User: The target is a DNA-binding protein from Pseudomonas, with this sequence: MPQEKIDLLRLQKPIRDEMNDLLRALNAASTREDIEAERAIQIESIQALQNTKRLRPADAEALFIIFDDAAEAKLENLP

The starting binder is a nanobody: EVQLVESGGGLVKPGGSLRLSCAASGFTISSYHMAWFRQAPGKEREFVSKIYKSGDTFYADSVKGRFTISRDNAKNSLYLQMNSLRAEDTAVYYCARLEYSGGSVEQIWGQGTLVTVSS

Computed backbone of the complex, before any changes:
């Protein structure tokens, strides 16, 4: 489950809340177009946190992978 | 069991091109996030490029516009096309498989292939 994977990173609360919001938006997406739009937002948000040094490189890499896997799983399960 | 074997390295003049290959065995390459790293003599290993399972690609700023990562699922292989090569691109290039497990990203590495850019 993507939520469990994010929880294991032990992110600080403001960053964890941002990641939880991204996951919630992805979970609500129901079309290919909406899922791909959320993927773009996820990438931009994580990059912004990394660029402002609010996110360690190792955690950013893990989050990119977690969200990419979650988005691909939703795409594979579309009707 | 799981193996990554890089090839295609060699000596090339500045401005030249080279294509690296990475043959994967023991797993299906399209089911994983894949990357190229490089390590120059006396320096730390650095990220070059990655391709996510989704097909999205990323590049280090130093290679953006000159290098292209790709994969061929039928051949179970990863590629790095390197154009406009410079002396600072001299390094051992490593193919890597990336996987999130247990709270961290795990990396499985190939043996590397040497690229030398010199007059």
């Amino acid at each position: 489950m993507p939520q469990e994977k994010i929880d294991l990173l032990r992110l600080q609360k403001p960053i964890r809340d941002e990641m939880n919001d991204l996951l919630r938006a992805l979970n609500a997406a129901s079309t290919r177009e909406d899922i791909e739009a959320e993927r773009a937002i996820q990438i931009e948000s994580i990059q912004a946190l990394q660029n402002t040094k609010r996110l360690r490189p190792a955690d950013a890499e893990a989050l990119f992978i977690i969200f990419d896997d979650a988005a691909e799983a939703k795409l594979e399960n579309l009707p | 069991e799981v193996q990554l074997v890089e090839s295609g390295g060699g000596l090339v003049k500045p401005g030249g091109s080279l294509r690296l290959s990475c043959a994967a065995s023991g797993f299906t390459i399209s089911s994983y996030h894949m990357a190229w790293f490089r390590q120059a003599p006396g320096k730390e290993r650095e990220f070059v490029s990655k391709i996510y399972k989704s097909g999205d690609t990323f590049y280090a700023d130093s290679v953006k516009g000159r290098f292209t990562i790709s994969r061929d699922n039928a051949k179970n292989s990863l590629y790095l096309q390197m154009n406009s090569l410079r002396a600072e691109d001299t390094a051992v290039y490593y193919c890597a498989r990336l996987e999130y497990s247990g709270g961290s990203v795990e990396q499985i590495w190939g043996q590397g292939t040497l690229v030398t850019v010199s007059s």

What is the site like?

Model: It is a helical surface where the target's hydrophobic Leu8, Leu9, Ile43, Ala62, Phe64, Ile65 and Ile66 lie among acidic Glu61, Asp68, Asp69 and Glu72, basic Lys5 and Arg39, and polar Gln47. The starting nanobody has no reliably modelled position on the target. All structures and binding outcomes here are predictions, with no measurements behind them. Numbering runs sequentially along each chain, without an antibody scheme.

User: Does Gly103Asp, in the binder's CDR3 loop, reduce its hold on the target?

Model: Yes, the predicted hold is reduced. A flexible glycine gives way to a negatively charged residue, but neither version can be placed confidently, so no contacts explain the loss.

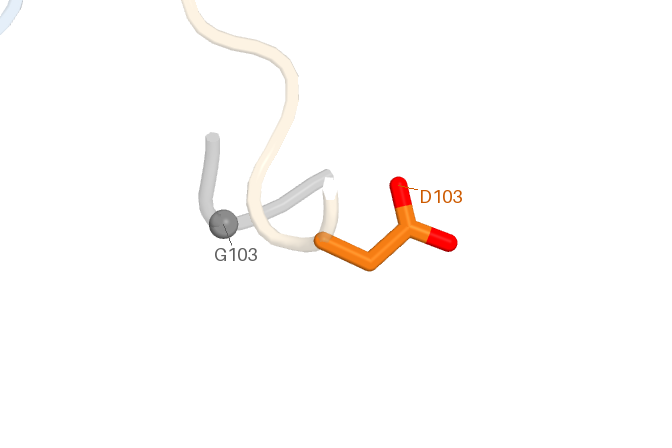
Gly103Asp, with the old binder laid onto the new pose, the old residue gray and the new orange; target residues, blue in close-ups, are too distant to draw. Here and below, any dashes link polar atoms that lie close in one sampled model; the discussion ignores those that don't recur across predictions.

User: If the CDR3 mutant Tyr100Trp were built, would it beat the starting design?

Model: Probably not; it is predicted to fall short. Tryptophan brings a larger ring system, but the pose is uncertain before and after, leaving the cause open. The starting design stays.

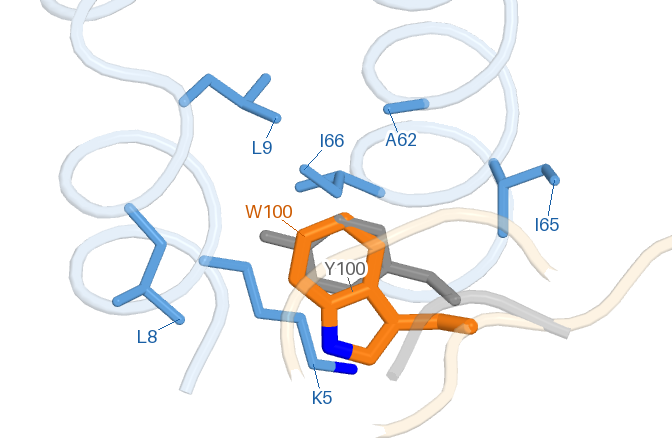
Tyr100Trp with target residues Lys5, Leu8, Leu9, Ala62, Ile65 and Ile66.

User: Does Phe58Lys, in CDR2, do anything to binding?

Model: Yes, it strengthens predicted binding. The nanobody now takes a well-defined pose, with its Lys58 hydrogen bonding to the target's Gln47 and resting against Phe64. Lysine may suit this spot because its flexible carbon chain can lie along a ring while its amino tip reaches a polar partner. Phe58Lys is carried forward.

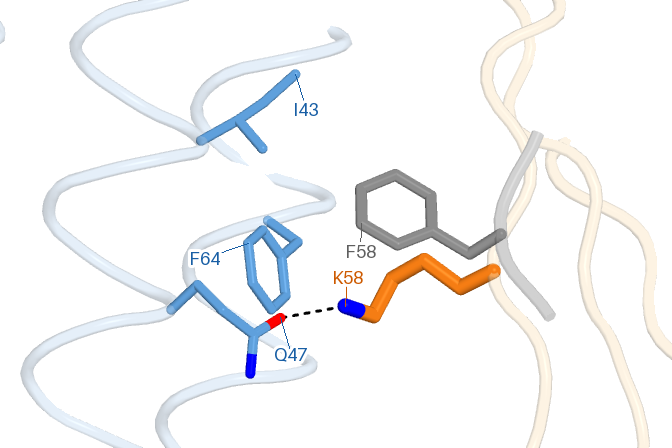
Phe58Lys with the target's Ile43, Gln47 and Phe64.

User: Does the CDR1 mutant His33Arg bind less well than the best design so far?

Model: Yes, far less well in the prediction. The binder's His33 sits against the target's Ile65 and Asp68 and hydrogen bonds to Asp69. With arginine, no dependable pose remains. A positive charge looks attractive beside two aspartates, but this side chain may be too long for the space.

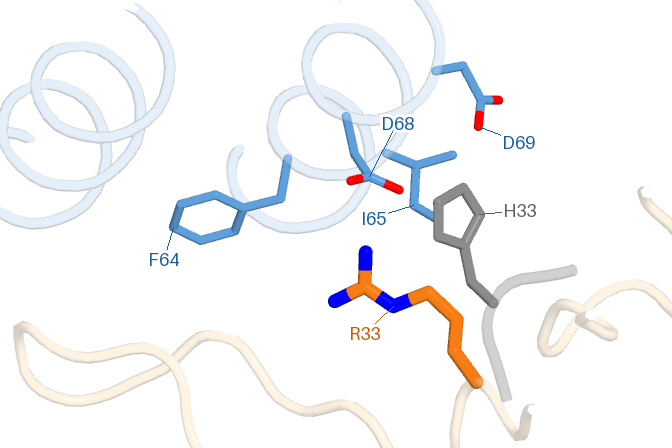
His33Arg with target residues Phe64, Ile65, Asp68 and Asp69.

User: Does Tyr100Arg loosen the binder's hold?

Model: Yes, the computed hold is greatly reduced. The binder's Tyr100 lies against the target's Lys5, Ala62 and Ile66 and hydrogen bonds to the Lys5 backbone. The arginine mutant cannot be placed reliably, plausibly because it trades a ring for a charge in a mostly nonpolar patch.

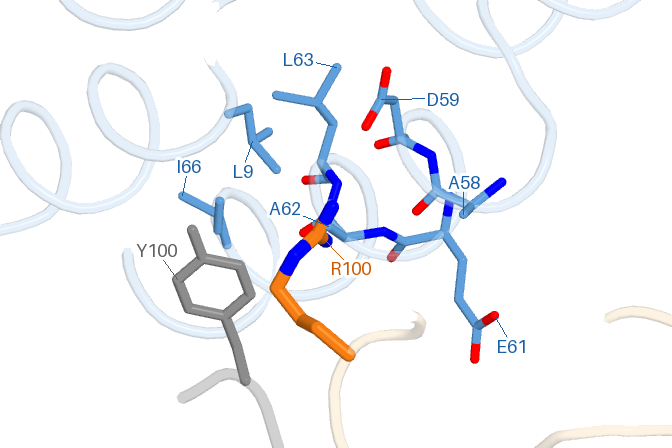
Tyr100Arg laid onto the earlier pose, with target residues including Leu9, Glu61, Ala62 and Ile66.

User: Would a His33Tyr mutant beat the best design so far?

Model: Probably not; it is expected to fall far short. The pose becomes uncertain. Tyrosine keeps a ring, but its polar group lies farther out, so it probably cannot reproduce histidine's bond to the target's Asp69 while fitting beside Ile65.

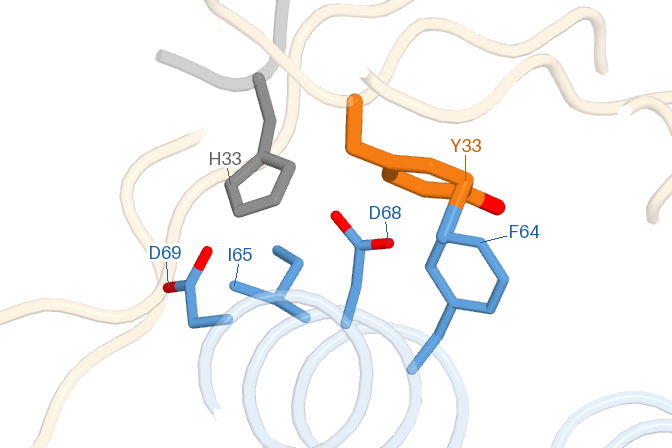
His33Tyr with the target's Phe64, Ile65, Asp68 and Asp69.

User: Does Lys58His affect binding at all?

Model: Yes, it weakens modelled binding. Histidine keeps the hydrogen bond to the target's Gln47, but leans on that residue instead of Phe64. Elsewhere, the binder's Asp56 gains a salt bridge to the target's Arg39. That gain apparently fails to make up for losing the Phe64 contact.

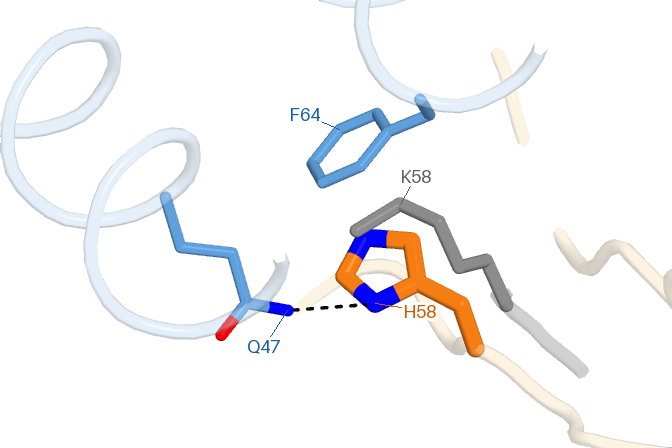
Lys58His with target residues Gln47 and Phe64.

User: Does the Lys58Tyr mutant bind less well than the best design so far?

Model: Yes, it is predicted to bind much less well. Lysine's contacts with the target's Gln47 and Phe64 give way to an unresolved pose. Phenylalanine, histidine and tyrosine all trail lysine here, suggesting that a slender, flexible side chain serves these two partners better than a ring.

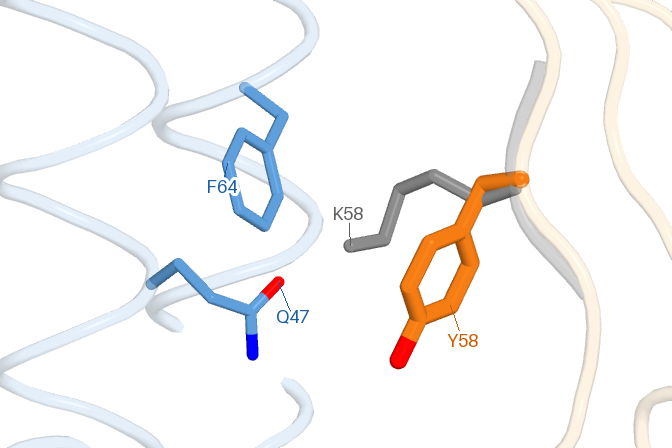
Lys58Tyr laid onto the earlier pose, with the target's Gln47 and Phe64.

User: Does Tyr52Trp, in CDR2, reduce the hold on the target?

Model: Yes, the predicted hold drops sharply. The binder's Tyr52 nestles against the target's Phe64, Ile65 and Asp68, whereas the tryptophan mutant finds no convincing placement. The single ring may already fill the available room.

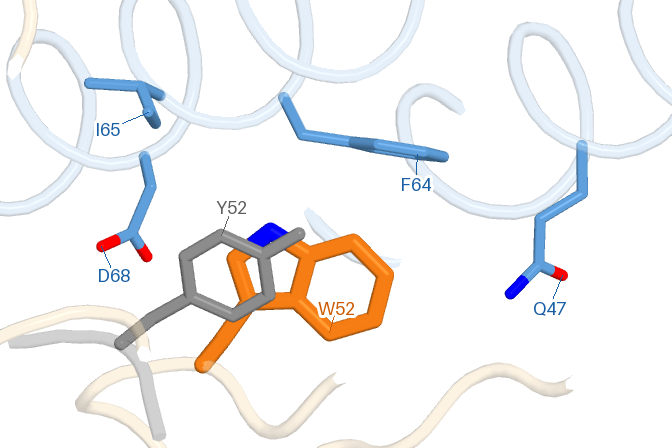
Tyr52Trp with target residues Gln47, Phe64, Ile65 and Asp68.

User: With Lys58 now in the binder, would Tyr100Trp beat the best design so far?

Model: Probably not; its computed binding falls short again. Tyrosine's fit against the target's Lys5, Ala62 and Ile66 is replaced by a doubtful pose. Tryptophan is also aromatic, so its size or shape is the likelier problem.

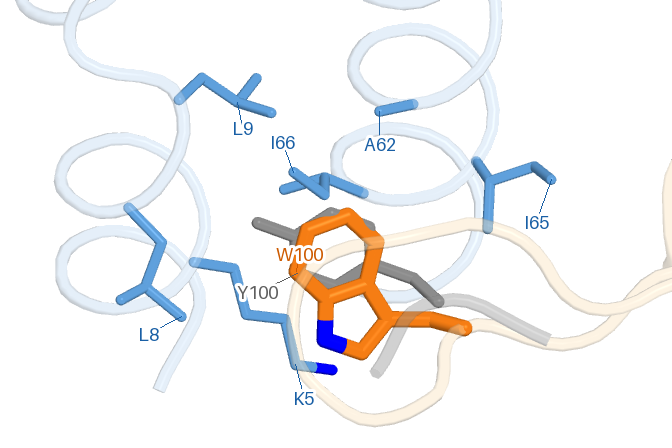
Tyr100Trp with the target's Lys5, Leu8, Leu9, Ala62, Ile65 and Ile66.

User: Does Ser54Gly, in CDR2, do anything to binding?

Model: Yes, it greatly weakens predicted binding. The binder's Ser54 hydrogen bonds to the target's Arg39 and Asp68, also bonds to Asp68 through its backbone, and touches Glu72. With glycine, the pose is no longer clear. Removing the hydroxyl eliminates the side-chain bonds and may also let the loop move too freely.

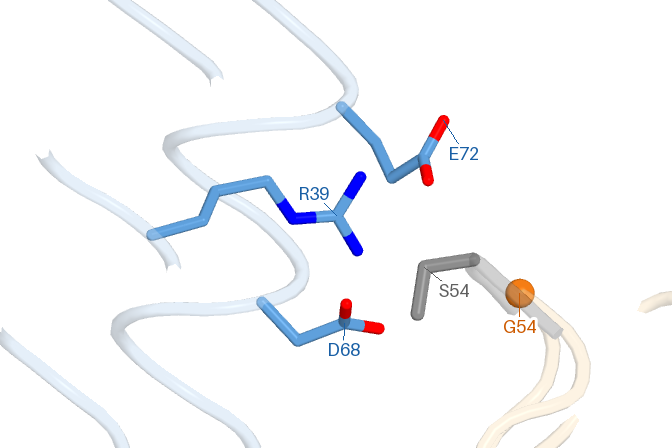
Ser54Gly with target residues Arg39, Asp68 and Glu72.

User: Does the Gly103Ser mutant bind less well than the best design so far?

Model: Yes, far less well as modelled. The binder's Gly103 only grazes the target's Leu8 and Leu9, yet serine leaves no trustworthy pose. Such light contacts don't explain the loss. CDR3 may need a backbone shape that glycine adopts more easily than serine or aspartate.

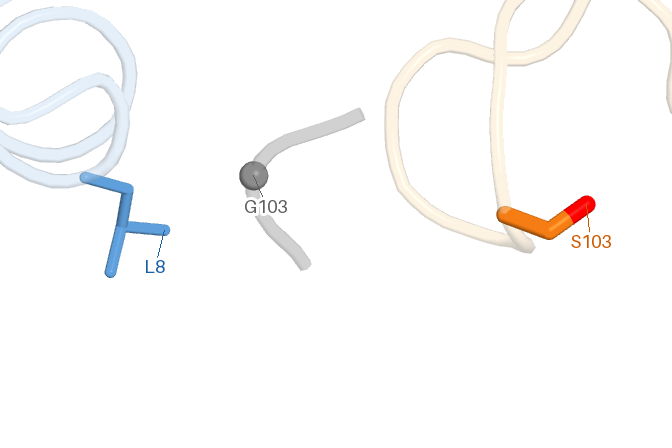
Gly103Ser laid onto the earlier pose, with the target's Leu8.

User: Does His33Met reduce the binder's hold?

Model: Yes, the expected hold is much weaker. The mutant has no settled placement. Methionine could in principle cover the target's Ile65, but it cannot donate histidine's hydrogen bond to Asp69, which suggests that hydrophobic contact alone is insufficient here.

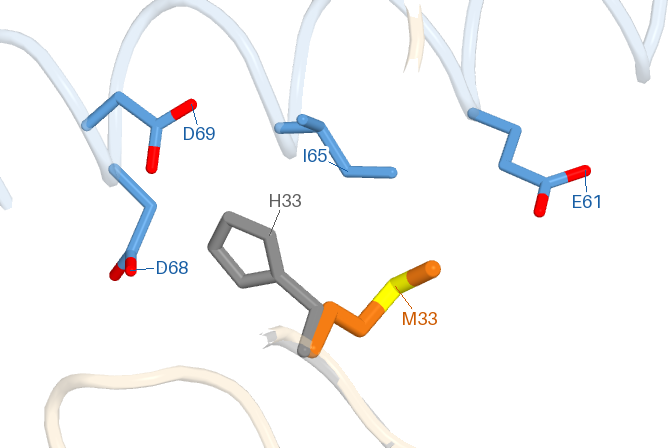
His33Met laid onto the earlier pose, with target residues Glu61, Ile65, Asp68 and Asp69.

User: If Tyr100Asp were built, would it outdo the best design so far?

Model: Probably not; the prediction puts it far behind. Tyrosine's ring no longer covers the target's Ala62 and Ile66, and the pose becomes unreliable. Aspartate is short and costly to remove from water, which probably outweighs any attraction to the target's Lys5.

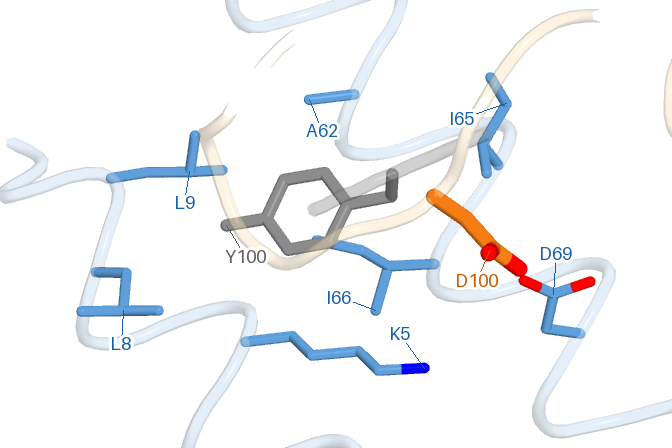
Tyr100Asp laid onto the earlier pose, with target residues including Lys5, Leu9, Ala62 and Ile66.

User: Does Tyr100Phe change binding at all?

Model: Yes, it strengthens computed binding. Without the hydroxyl, the hydrogen bond to the target's Lys5 backbone disappears, but the ring still meets Lys5, Ala62 and Ile66 and now reaches Leu9. This patch seems to prefer a plain nonpolar ring to a larger or more polar group. Tyr100Phe is kept alongside Phe58Lys.

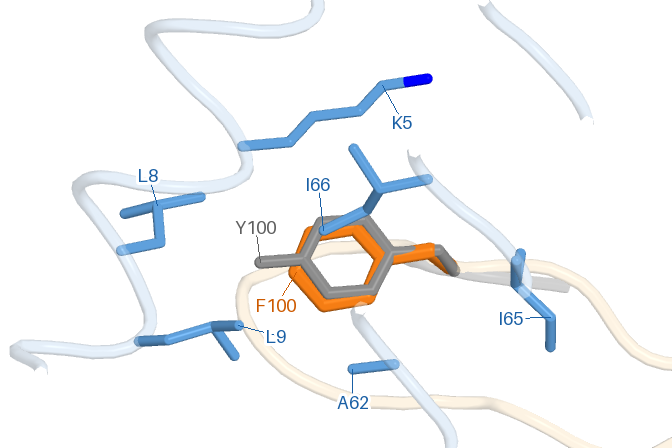
Tyr100Phe with the target's Lys5, Leu8, Leu9, Ala62, Ile65 and Ile66.

User: Does the CDR2 mutant Asp56Val bind less well than the best design so far?

Model: No, it is predicted to bind better. The binder's Asp56 sits near the target's Asp68, putting two negative charges together. Valine removes one and makes a hydrophobic contact with the target's Ile43. Either effect could contribute, and this mutation doesn't separate them. Asp56Val is carried forward too.

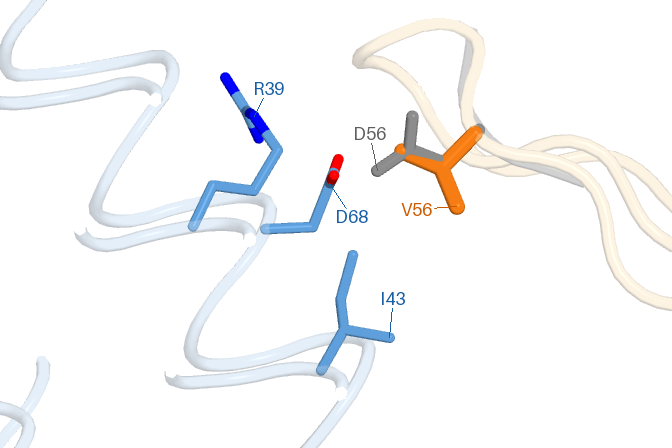
Asp56Val with target residues Arg39, Ile43 and Asp68.

User: In this updated binder, does His33Arg reduce the hold?

Model: Yes, the modelled hold again falls steeply. Histidine lies against the target's Ile65, Asp68 and Asp69 and still hydrogen bonds to Asp69, while arginine leaves the pose undetermined. The gains elsewhere apparently don't relax the need for histidine's compact, polar ring.

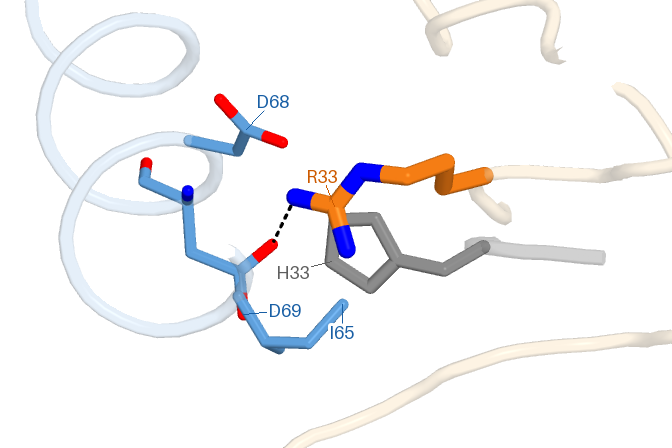
His33Arg with the target's Ile65, Asp68 and Asp69.

User: Would a Tyr52Arg mutant beat the best design so far?

Model: Probably not; it is predicted to fall far short. Arginine keeps tyrosine's contact with the target's Phe64 and forms a salt bridge with Asp68, but gives up Ile65. The binder also loses the backbone hydrogen bonds from Lys53 and Ser54, and the side-chain bond from Ser54, all to the target's Asp68. The salt bridge seems to come at the expense of the loop's fit.

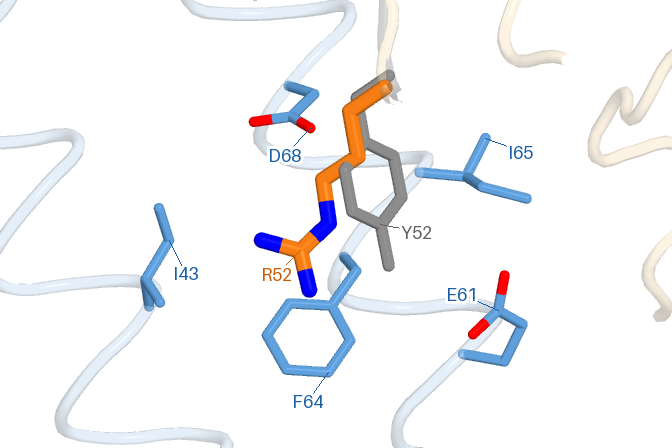
Tyr52Arg with target residues Ile43, Glu61, Phe64, Ile65 and Asp68.

User: Which design is best overall?

Model: The one combining Asp56Val, Phe58Lys and Tyr100Phe, which has a confidently modelled interface and is predicted to bind far better than the start.

Its sequence is: EVQLVESGGGLVKPGGSLRLSCAASGFTISSYHMAWFRQAPGKEREFVSKIYKSGVTKYADSVKGRFTISRDNAKNSLYLQMNSLRAEDTAVYYCARLEFSGGSVEQIWGQGTLVTVSS

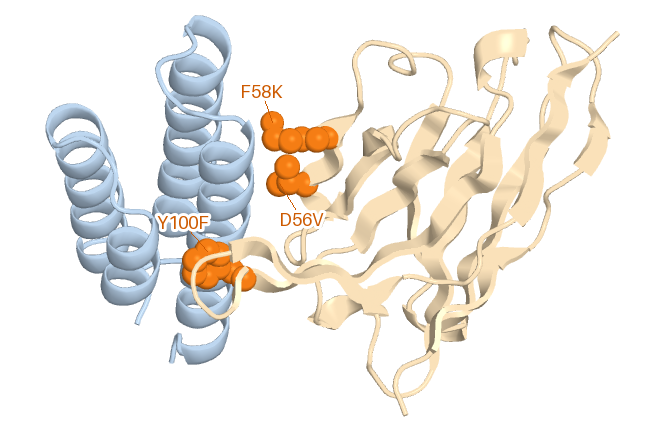
The whole final complex, with the target pale blue, the binder pale orange and the side chains that differ from the start as orange spheres.

User: What does this target want from a binder?

Model: The predictions favor close-fitting cover for its hydrophobic surface. The binder's Tyr52 lies over the target's Phe64 and Ile65, and the binder's Phe100 meets the target's Lys5, Leu9, Ala62 and Ile66. A single aromatic ring does best among the residues tried at both positions. Leu98 and Val105 in CDR3 add contacts with the target's Ile65, though neither is tested by mutation.

Around that surface, they favor precisely placed polar groups: the binder's His33 bonding to the target's Asp69, its small Ser54 bonding to the target's Asp68, and its flexible Lys58 spanning the target's Gln47 and Phe64. The binder's Lys50 and Lys53, also untested, form salt bridges with the target's Glu61 and Asp69, respectively. Nonpolar valine is preferred at binder position 56, beside the target's Ile43, and glycine at binder position 103.

In the binder, the predictions argue against tryptophan at 52 or 100, charge at 100, rings at 58, an acid at 56, and replacing His33 or Ser54. They favor preserving snug packing and existing hydrogen bonds over trading them for a new salt bridge.